# Substitutions in a minibinder against a DUF3221 protein

The target is a DUF3221 domain-containing protein from Bacilli: MIRKICLLLAGTLLFSACEIQSNDVPEEEKSTGNPTAEEILSNYPDADIFKARGIIYSNAQDLDWVMEQDLTLGEEITEITKQSTDSDNFGNGTATELPVGTKVYDHNEGKGAIYIAVVDGQEIRYLGEIEG

The starting design is a helical minibinder of 69 residues: SEEERRRREREEWRRRLIREIGEDSAQYNALMAQIAEEGGDSKSVKRKKVRAFLLSLMITKHLEALRAL

Here is the predicted structure of the unmutated complex.
């Protein structure tokens, strides 16, 4: 089931490649590499995600390599301003489960694109996809 | 020469993409094994499925970038 999603995506990438060949100045698709809320929520409507600086972060509390790190809070990078599951209105600061007002922090010495949300004194680790 | 420089840069980018695809694929396979072992529909399984899906999207996008080299 889950493995077959890769086959469907191959066709979609061909569309993106065709648009890039229009020459002179790429008009759109500046972030075709970044996963979108629609891609995730259409397949997993109850996913725990938020968006910050154009990147989707997903709850990583069940990833051993994320949780085994000894992370300390760094600088606050954003605050959740909207709670929604509507992928058509999923801008920066939007979260599906995190409450409005939740502060999100960077970390000082960890590995990976991890941000830490603090809810009622609990630190919840989220992981984003960063193109390399 | 400049031609050799561009060739070395392209080869370096190719190696980076291959490494990242390999790392993402290894994580994907590990998650799928954990999902199969745990079974059911717990929050833990759901979170791993979302992460595996994200990895599959990233692998696809990296493969397309590799093809463009």
């Amino acid at each position: 089931m889950i493995r077959k999603i890769c086959l469907l995506l191959a066709g979609t990438l061909l569309f993106s490649a065709c648009e890039i060949q229009s020459n002179d100045v790429p008009e759109e698709e500046k972030s075709t590499g970044n996963p979108t809320a629609e891609e995730i929520l259409s397949n997993y409507p109850d996913a725990d995600i938020f968006k910050a600086r154009g990147i989707i972060y997903s709850n990583a509390q069940d990833l051993d390599w994320v949780m085994e790190q000894d992370l300390t809070l760094g600088e606050e990078i954003t605050e959740i301003t909207k709670q929604s599951t509507d992928s058509d209105n999923f801008g920066n600061g939007t979260a599906t489960e995190l409450p409005v007002g939740t502060k999100v922090y960077d970390h000082n010495e960890g590995k990976g694109a991890i941000y830490i949300a603090v809810v009622d004194g609990q630190e919840i680790r989220y992981l984003g996809e960063i193109e390399g | 020469s400049e031609e050799e420089r561009r060739r070395r840069e392209r080869e370096e980018w190719r190696r980076r993409l291959i490494r990242e695809i390999g790392e993402d694929s290894a994580q994907y396979n590990a998650l799928m094994a954990q999902i199969a072992e745990e079974g059911g529909d717990s929050k833990s399984v759901k979170r791993k499925k979302v992460r595996a899906f994200l990895l599959s999207l990233m692998i696809t996008k990296h493969l397309e970038a590799l093809r463009a080299l």

The binder's second helix lies across a nonpolar patch formed by target Pro35, Ile40 and Tyr44, bordered by the acidic Glu39, Asp46, Asp62 and Glu129. All structures and changes in binding described here come from computation, not experiment.

1. K46M/L57Y/K61L alters binder Lys46, salt-bridged to target Asp46; Leu57, against target Glu39; and Lys61, hydrogen-bonded to the backbone of target Thr32. The modelled interaction gets much weaker, and the variant has no reliable placement. Removing two positive charges from a helix facing acidic residues may be responsible.

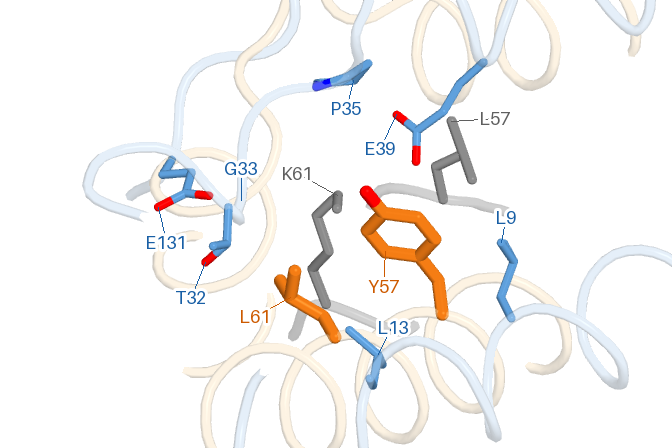
K61L and L57Y overlaid on the earlier pose near target Thr32, Gly33 and Glu39, with old side chains gray, new ones orange and target residues blue. Throughout, dashed lines are the polar contacts of just the one model drawn; some don't hold up in repeat predictions, and the text doesn't count them.

2. L54V/K61R changes Leu54, which rests on target Pro35 and Ile40, and Lys61, beside target Thr32 and Gly33. The modelled interaction gets stronger, making this the running best. In a shifted pose, Val54 keeps both contacts and adds target Glu129, while Arg61 bonds to the target's Asn34 backbone and pairs with its Glu39. The new salt bridge plausibly helps, though neither substitution is tested alone.

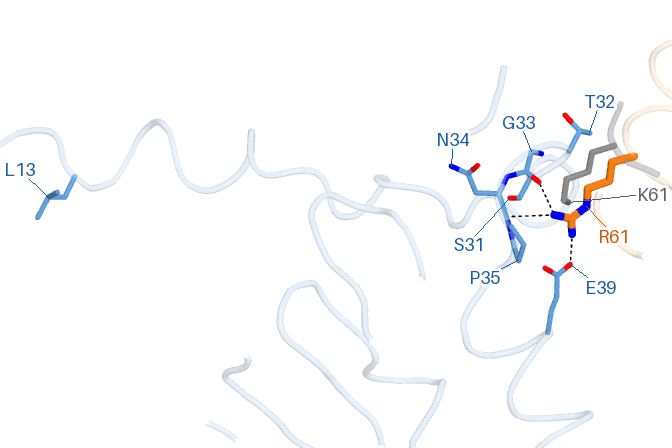
K61R with target Gly33, Asn34 and Glu39.

3. V50F/F53R/L57I replaces Val50, on target Tyr44 and Ala47; Phe53, among target Glu39, Ile40, Asn43 and Tyr44; and Leu57, on target Glu39. The result is a far weaker modelled interaction, without a dependable pose. Crowding at 50 or a charge on the nonpolar patch could be the cause.

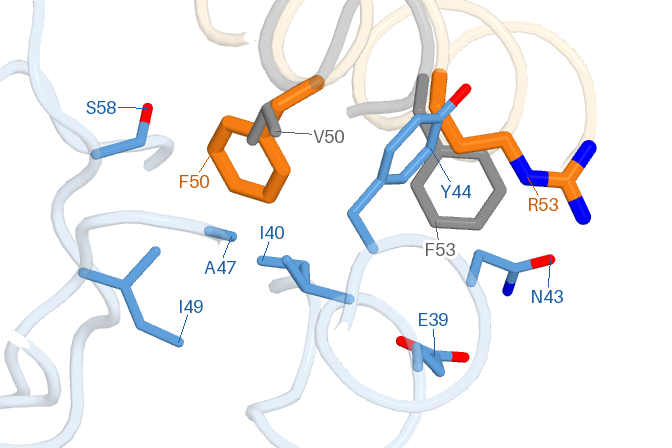
V50F and F53R overlaid on the earlier pose near target Ile40, Tyr44 and Ala47.

4. In W13F/K46R, the outgoing Trp13 has no steady target contact, and Lys46 pairs with target Asp46. The modelled interaction is essentially unchanged, and neither substitution is kept. Arg46 preserves the salt bridge, suggesting that either basic residue serves. Phe13 grazes target Gly132, and binder Gln27 gains a hydrogen bond to target Trp65.

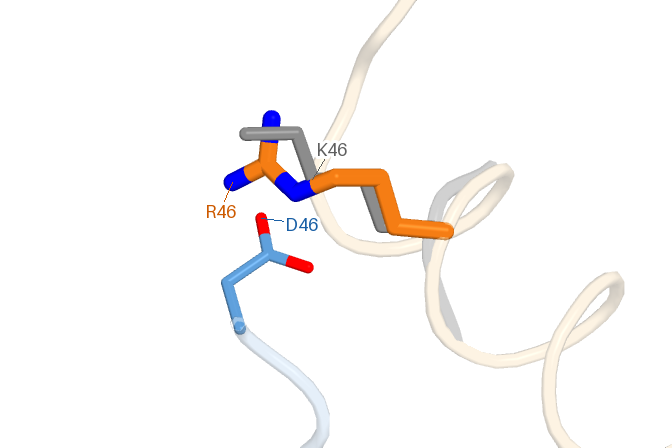
K46R with target Asp46.

5. R47P/R51N removes two arginines: Arg47 pairs with target Asp62, and Arg51 crosses target Leu63 and Leu127 to pair with Glu129. The modelled interaction weakens sharply. Asn51 hydrogen-bonds to target Ser58 and Asn59, but both salt bridges are gone. That loss probably matters, and proline may also strain the helix.

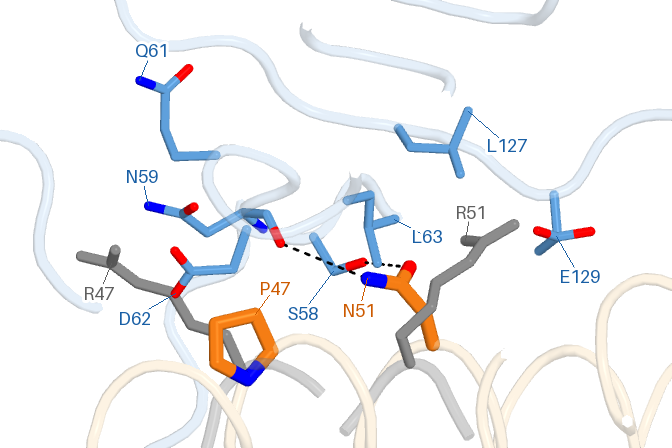
R51N and R47P with target Asn59, Asp62 and Glu129.

6. K49L/R51D/R61K changes Lys49, on target Tyr44, along with Arg51 and Arg61, partners of target Glu129 and Glu39. A much weaker modelled interaction follows. Leu49 and Lys61 keep those partners, but Asp51 touches only target Leu63, and the shifted binder loses its bridge to target Asp46. Charge reversal at 51 is a likely contributor.

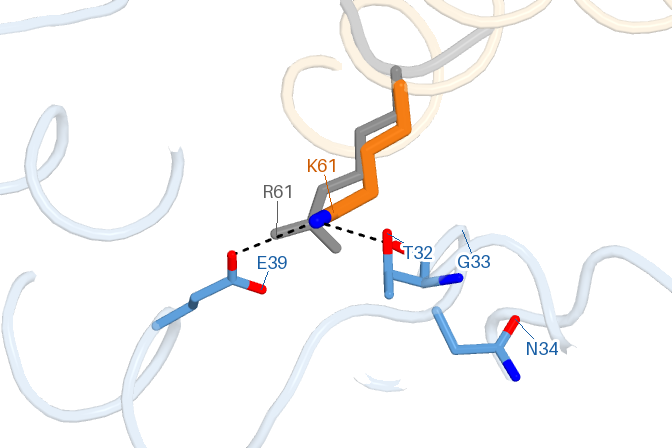
R61K near target Asn34 and Glu39, with the old binder overlaid on the new pose.

7. Q27K/K48S replaces Gln27, which brushes target Trp65, and Lys48, which lies against target Asp62. The modelled interaction becomes far weaker. Neither new residue holds a contact, the binder moves, and its Ser44 loses a hydrogen bond to target Asp62. Lys48 may help seat this region, although the contacts hardly explain so large an effect.

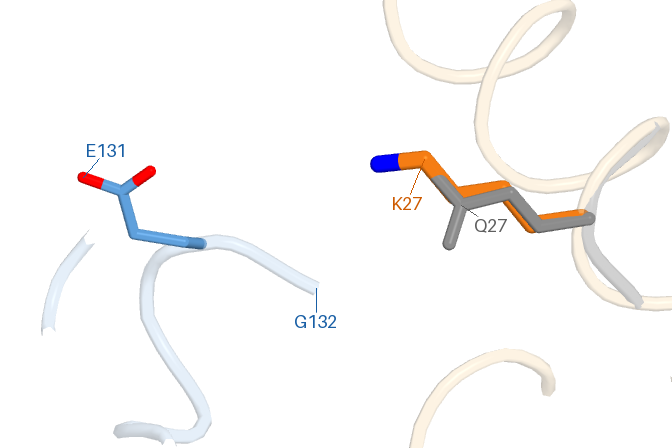
Q27K near target Glu131 and Gly132, with the old binder overlaid on the new pose.

8. R47S/R51H exchanges the arginines paired with target Asp62 and Glu129. The modelled interaction gets weaker. Both newcomers bond to the backbone of target Asn59, and His51 still covers target Leu63 and Leu127, but this apparently cannot replace two salt bridges.

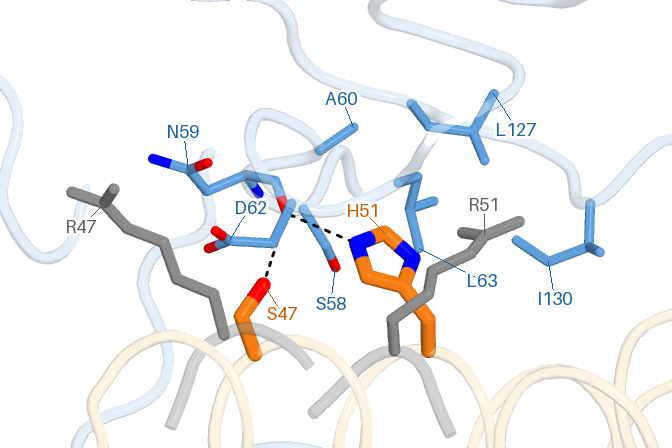
R51H and R47S with target Asn59, Asp62 and Leu63.

9. V50L/L55V/L57K alters Val50, on target Tyr44 and Ala47; Leu55, just reaching target Glu129; and Leu57, on target Glu39. This greatly weakens the modelled interaction. Lys57 gains a salt bridge to target Glu39, but the pose shifts, parting binder Phe53 from target Ile40 and binder Met58 from target Pro35. As in variant 3, a larger residue at 50 may fit poorly.

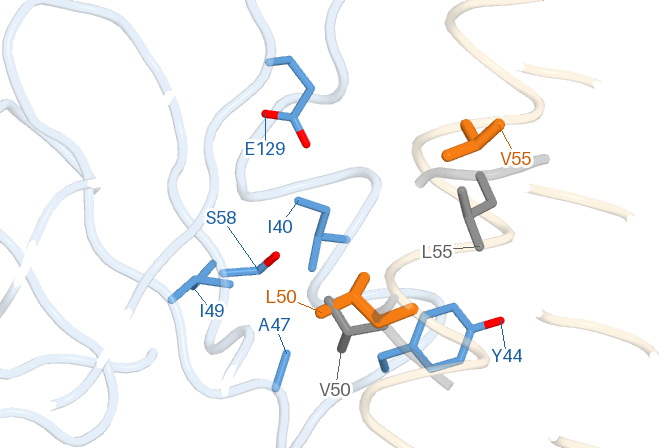
V50L and L55V with target Ile40, Tyr44 and Glu129.

10. S44N/F53T/R61S replaces Ser44, hydrogen-bonded to target Asp62; Phe53, on the nonpolar patch; and Arg61, paired with target Glu39. The modelled interaction is much weaker, and no trustworthy pose emerges. Presumably the short side chains replace neither the ring's surface nor the arginine's charge.

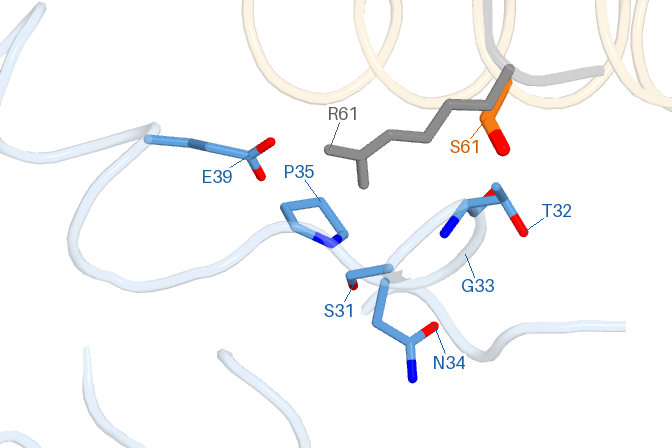
R61S overlaid on the earlier pose near target Gly33, Asn34 and Glu39.

11. K48Q/L57V/R61E changes Lys48, against target Asp62, and Leu57 and Arg61, both contacting target Glu39. The modelled interaction comes out far weaker. Gln48 only skims its partner, Val57 moves to target Pro35, and Glu61 bonds to the backbone of target Gly33 without a salt bridge. An acid probably suits this acidic edge poorly.

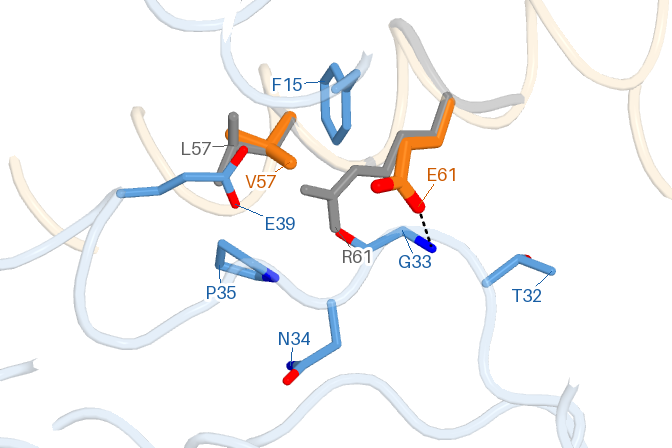
R61E and L57V near target Gly33, Pro35 and Glu39, with the old binder overlaid on the new pose.

12. R51E/F53W/V54I alters Arg51, paired with target Glu129, and Phe53 and Val54 on the nonpolar patch. The modelled interaction weakens greatly. In the shifted pose Glu51 sits near target Glu129, where repulsion is likely. The bulkier Trp53 and Ile54 lose target Asn43 and Ile40, respectively.

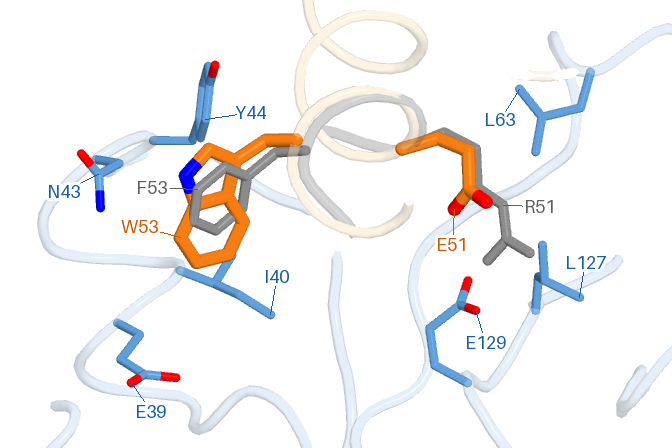
F53W and R51E near target Tyr44 and Glu129, with the old binder overlaid on the new pose.

13. R51I/F53Q replaces the arginine paired with target Glu129 and the ring against target Ile40 and Tyr44. The modelled interaction is weaker. Ile51 touches target Ala60 and Leu63, while Gln53 bonds to the target's Glu39 backbone but leaves Ile40. The lost charge and nonpolar surface seem to outweigh the new contacts.

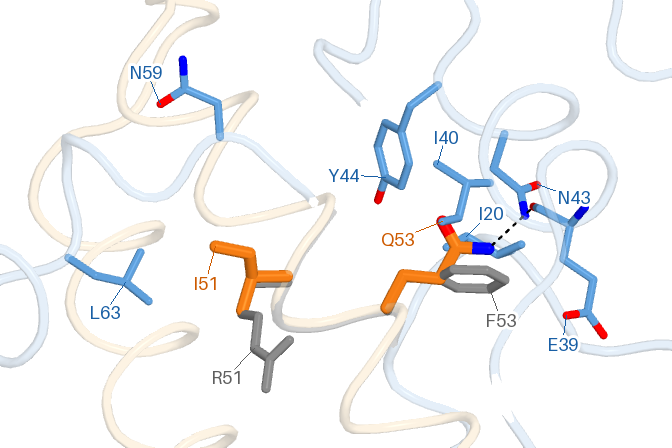
F53Q and R51I near target Glu39, Tyr44 and Leu63, with the old binder overlaid on the new pose.

14. K49E/F53I/R61K changes Lys49 and Phe53, both on target Tyr44, and Arg61, bonded to target Asn34 and Glu39. The variant gives a weaker modelled interaction. The pose shifts, Glu49 hydrogen-bonds to target Tyr44, and Lys61 keeps the salt bridge but not the backbone bond. Ile53 loses target Glu39 and Ile40, so thinner packing may contribute.

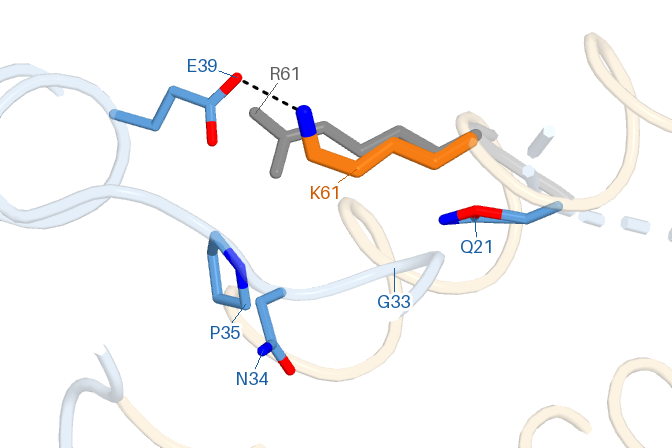
R61K near target Gly33, Asn34 and Glu39, with the old binder overlaid on the new pose.

15. Q27E/K46R/M58F replaces Gln27, brushing target Trp65; Lys46, paired with target Asp46; and Met58, on target Gly33, Pro35 and Glu129. The modelled interaction strengthens, and all three substitutions join the running best. Glu27 hydrogen-bonds to target Trp65, Arg46 keeps its bridge, and Phe58 spans target Pro35 and Glu129 through Glu131. Binder His62 also bonds to target Glu131. Variant 4 had similar contacts at 27 and 46 without benefit, which hints at the broader packing of Phe58 but does not isolate it.

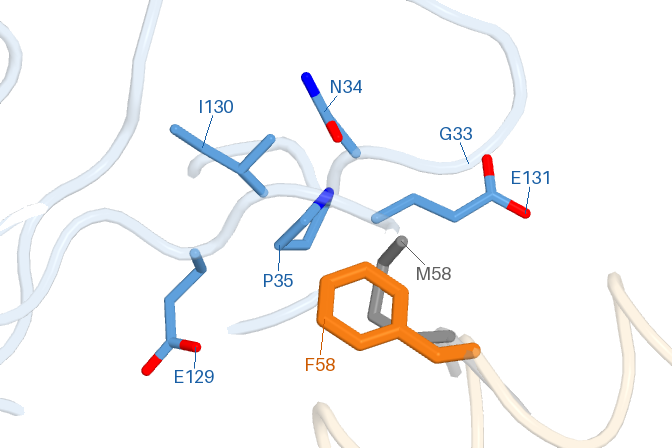
M58F with target Pro35, Glu129, Ile130 and Glu131.

16. R6E/E9G alters Arg6 and Glu9, first-helix residues with no lasting target contact. The modelled interaction stays about level, and the running best stands. Although the pose shifts, neither new residue engages the target, which probably explains the indifference.

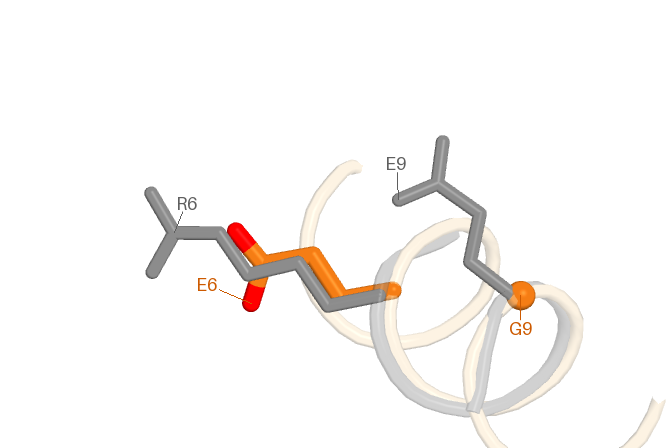
R6E and E9G, with the old binder overlaid on the new pose and no target residue close enough to draw.

The overall best is variant 15, which carries Q27E/K46R/L54V/M58F/K61R and has a far stronger modelled interaction than the start: SEEERRRREREEWRRRLIREIGEDSAEYNALMAQIAEEGGDSKSVRRKKVRAFVLSLFITRHLEALRAL

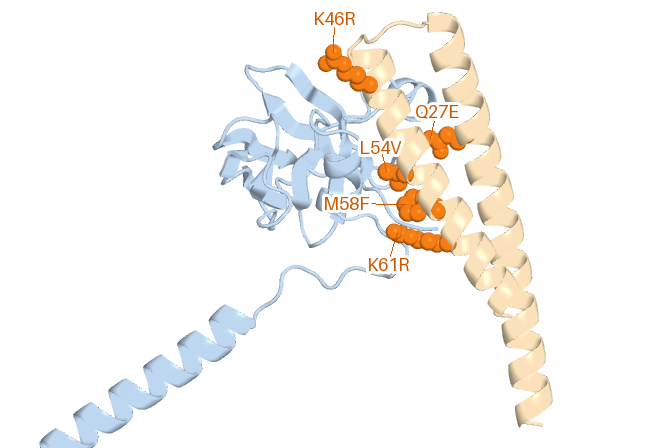
The final complex, with the target pale blue, the binder pale orange and side chains that differ from the start as orange spheres.

For this target, the predictions favor a helix with a nonpolar center and basic flanks, though grouped substitutions make each position's role an inference. In the center, they favor phenylalanine at binder positions 53 and 58, against target Tyr44 and Pro35 respectively, with compact valines at 50 and 54. Around it, arginines at 47, 51 and 61 pair with target Asp62, Glu129 and Glu39, and either lysine or arginine at 46 meets target Asp46. Binder Ser44 and Lys48 add contacts with target Asp62, and Glu27 with target Trp65. The predictions disfavor losing Arg51, placing acids at 51 or 61, enlarging Val50 and replacing Phe53, even where a replacement finds a new hydrogen bond.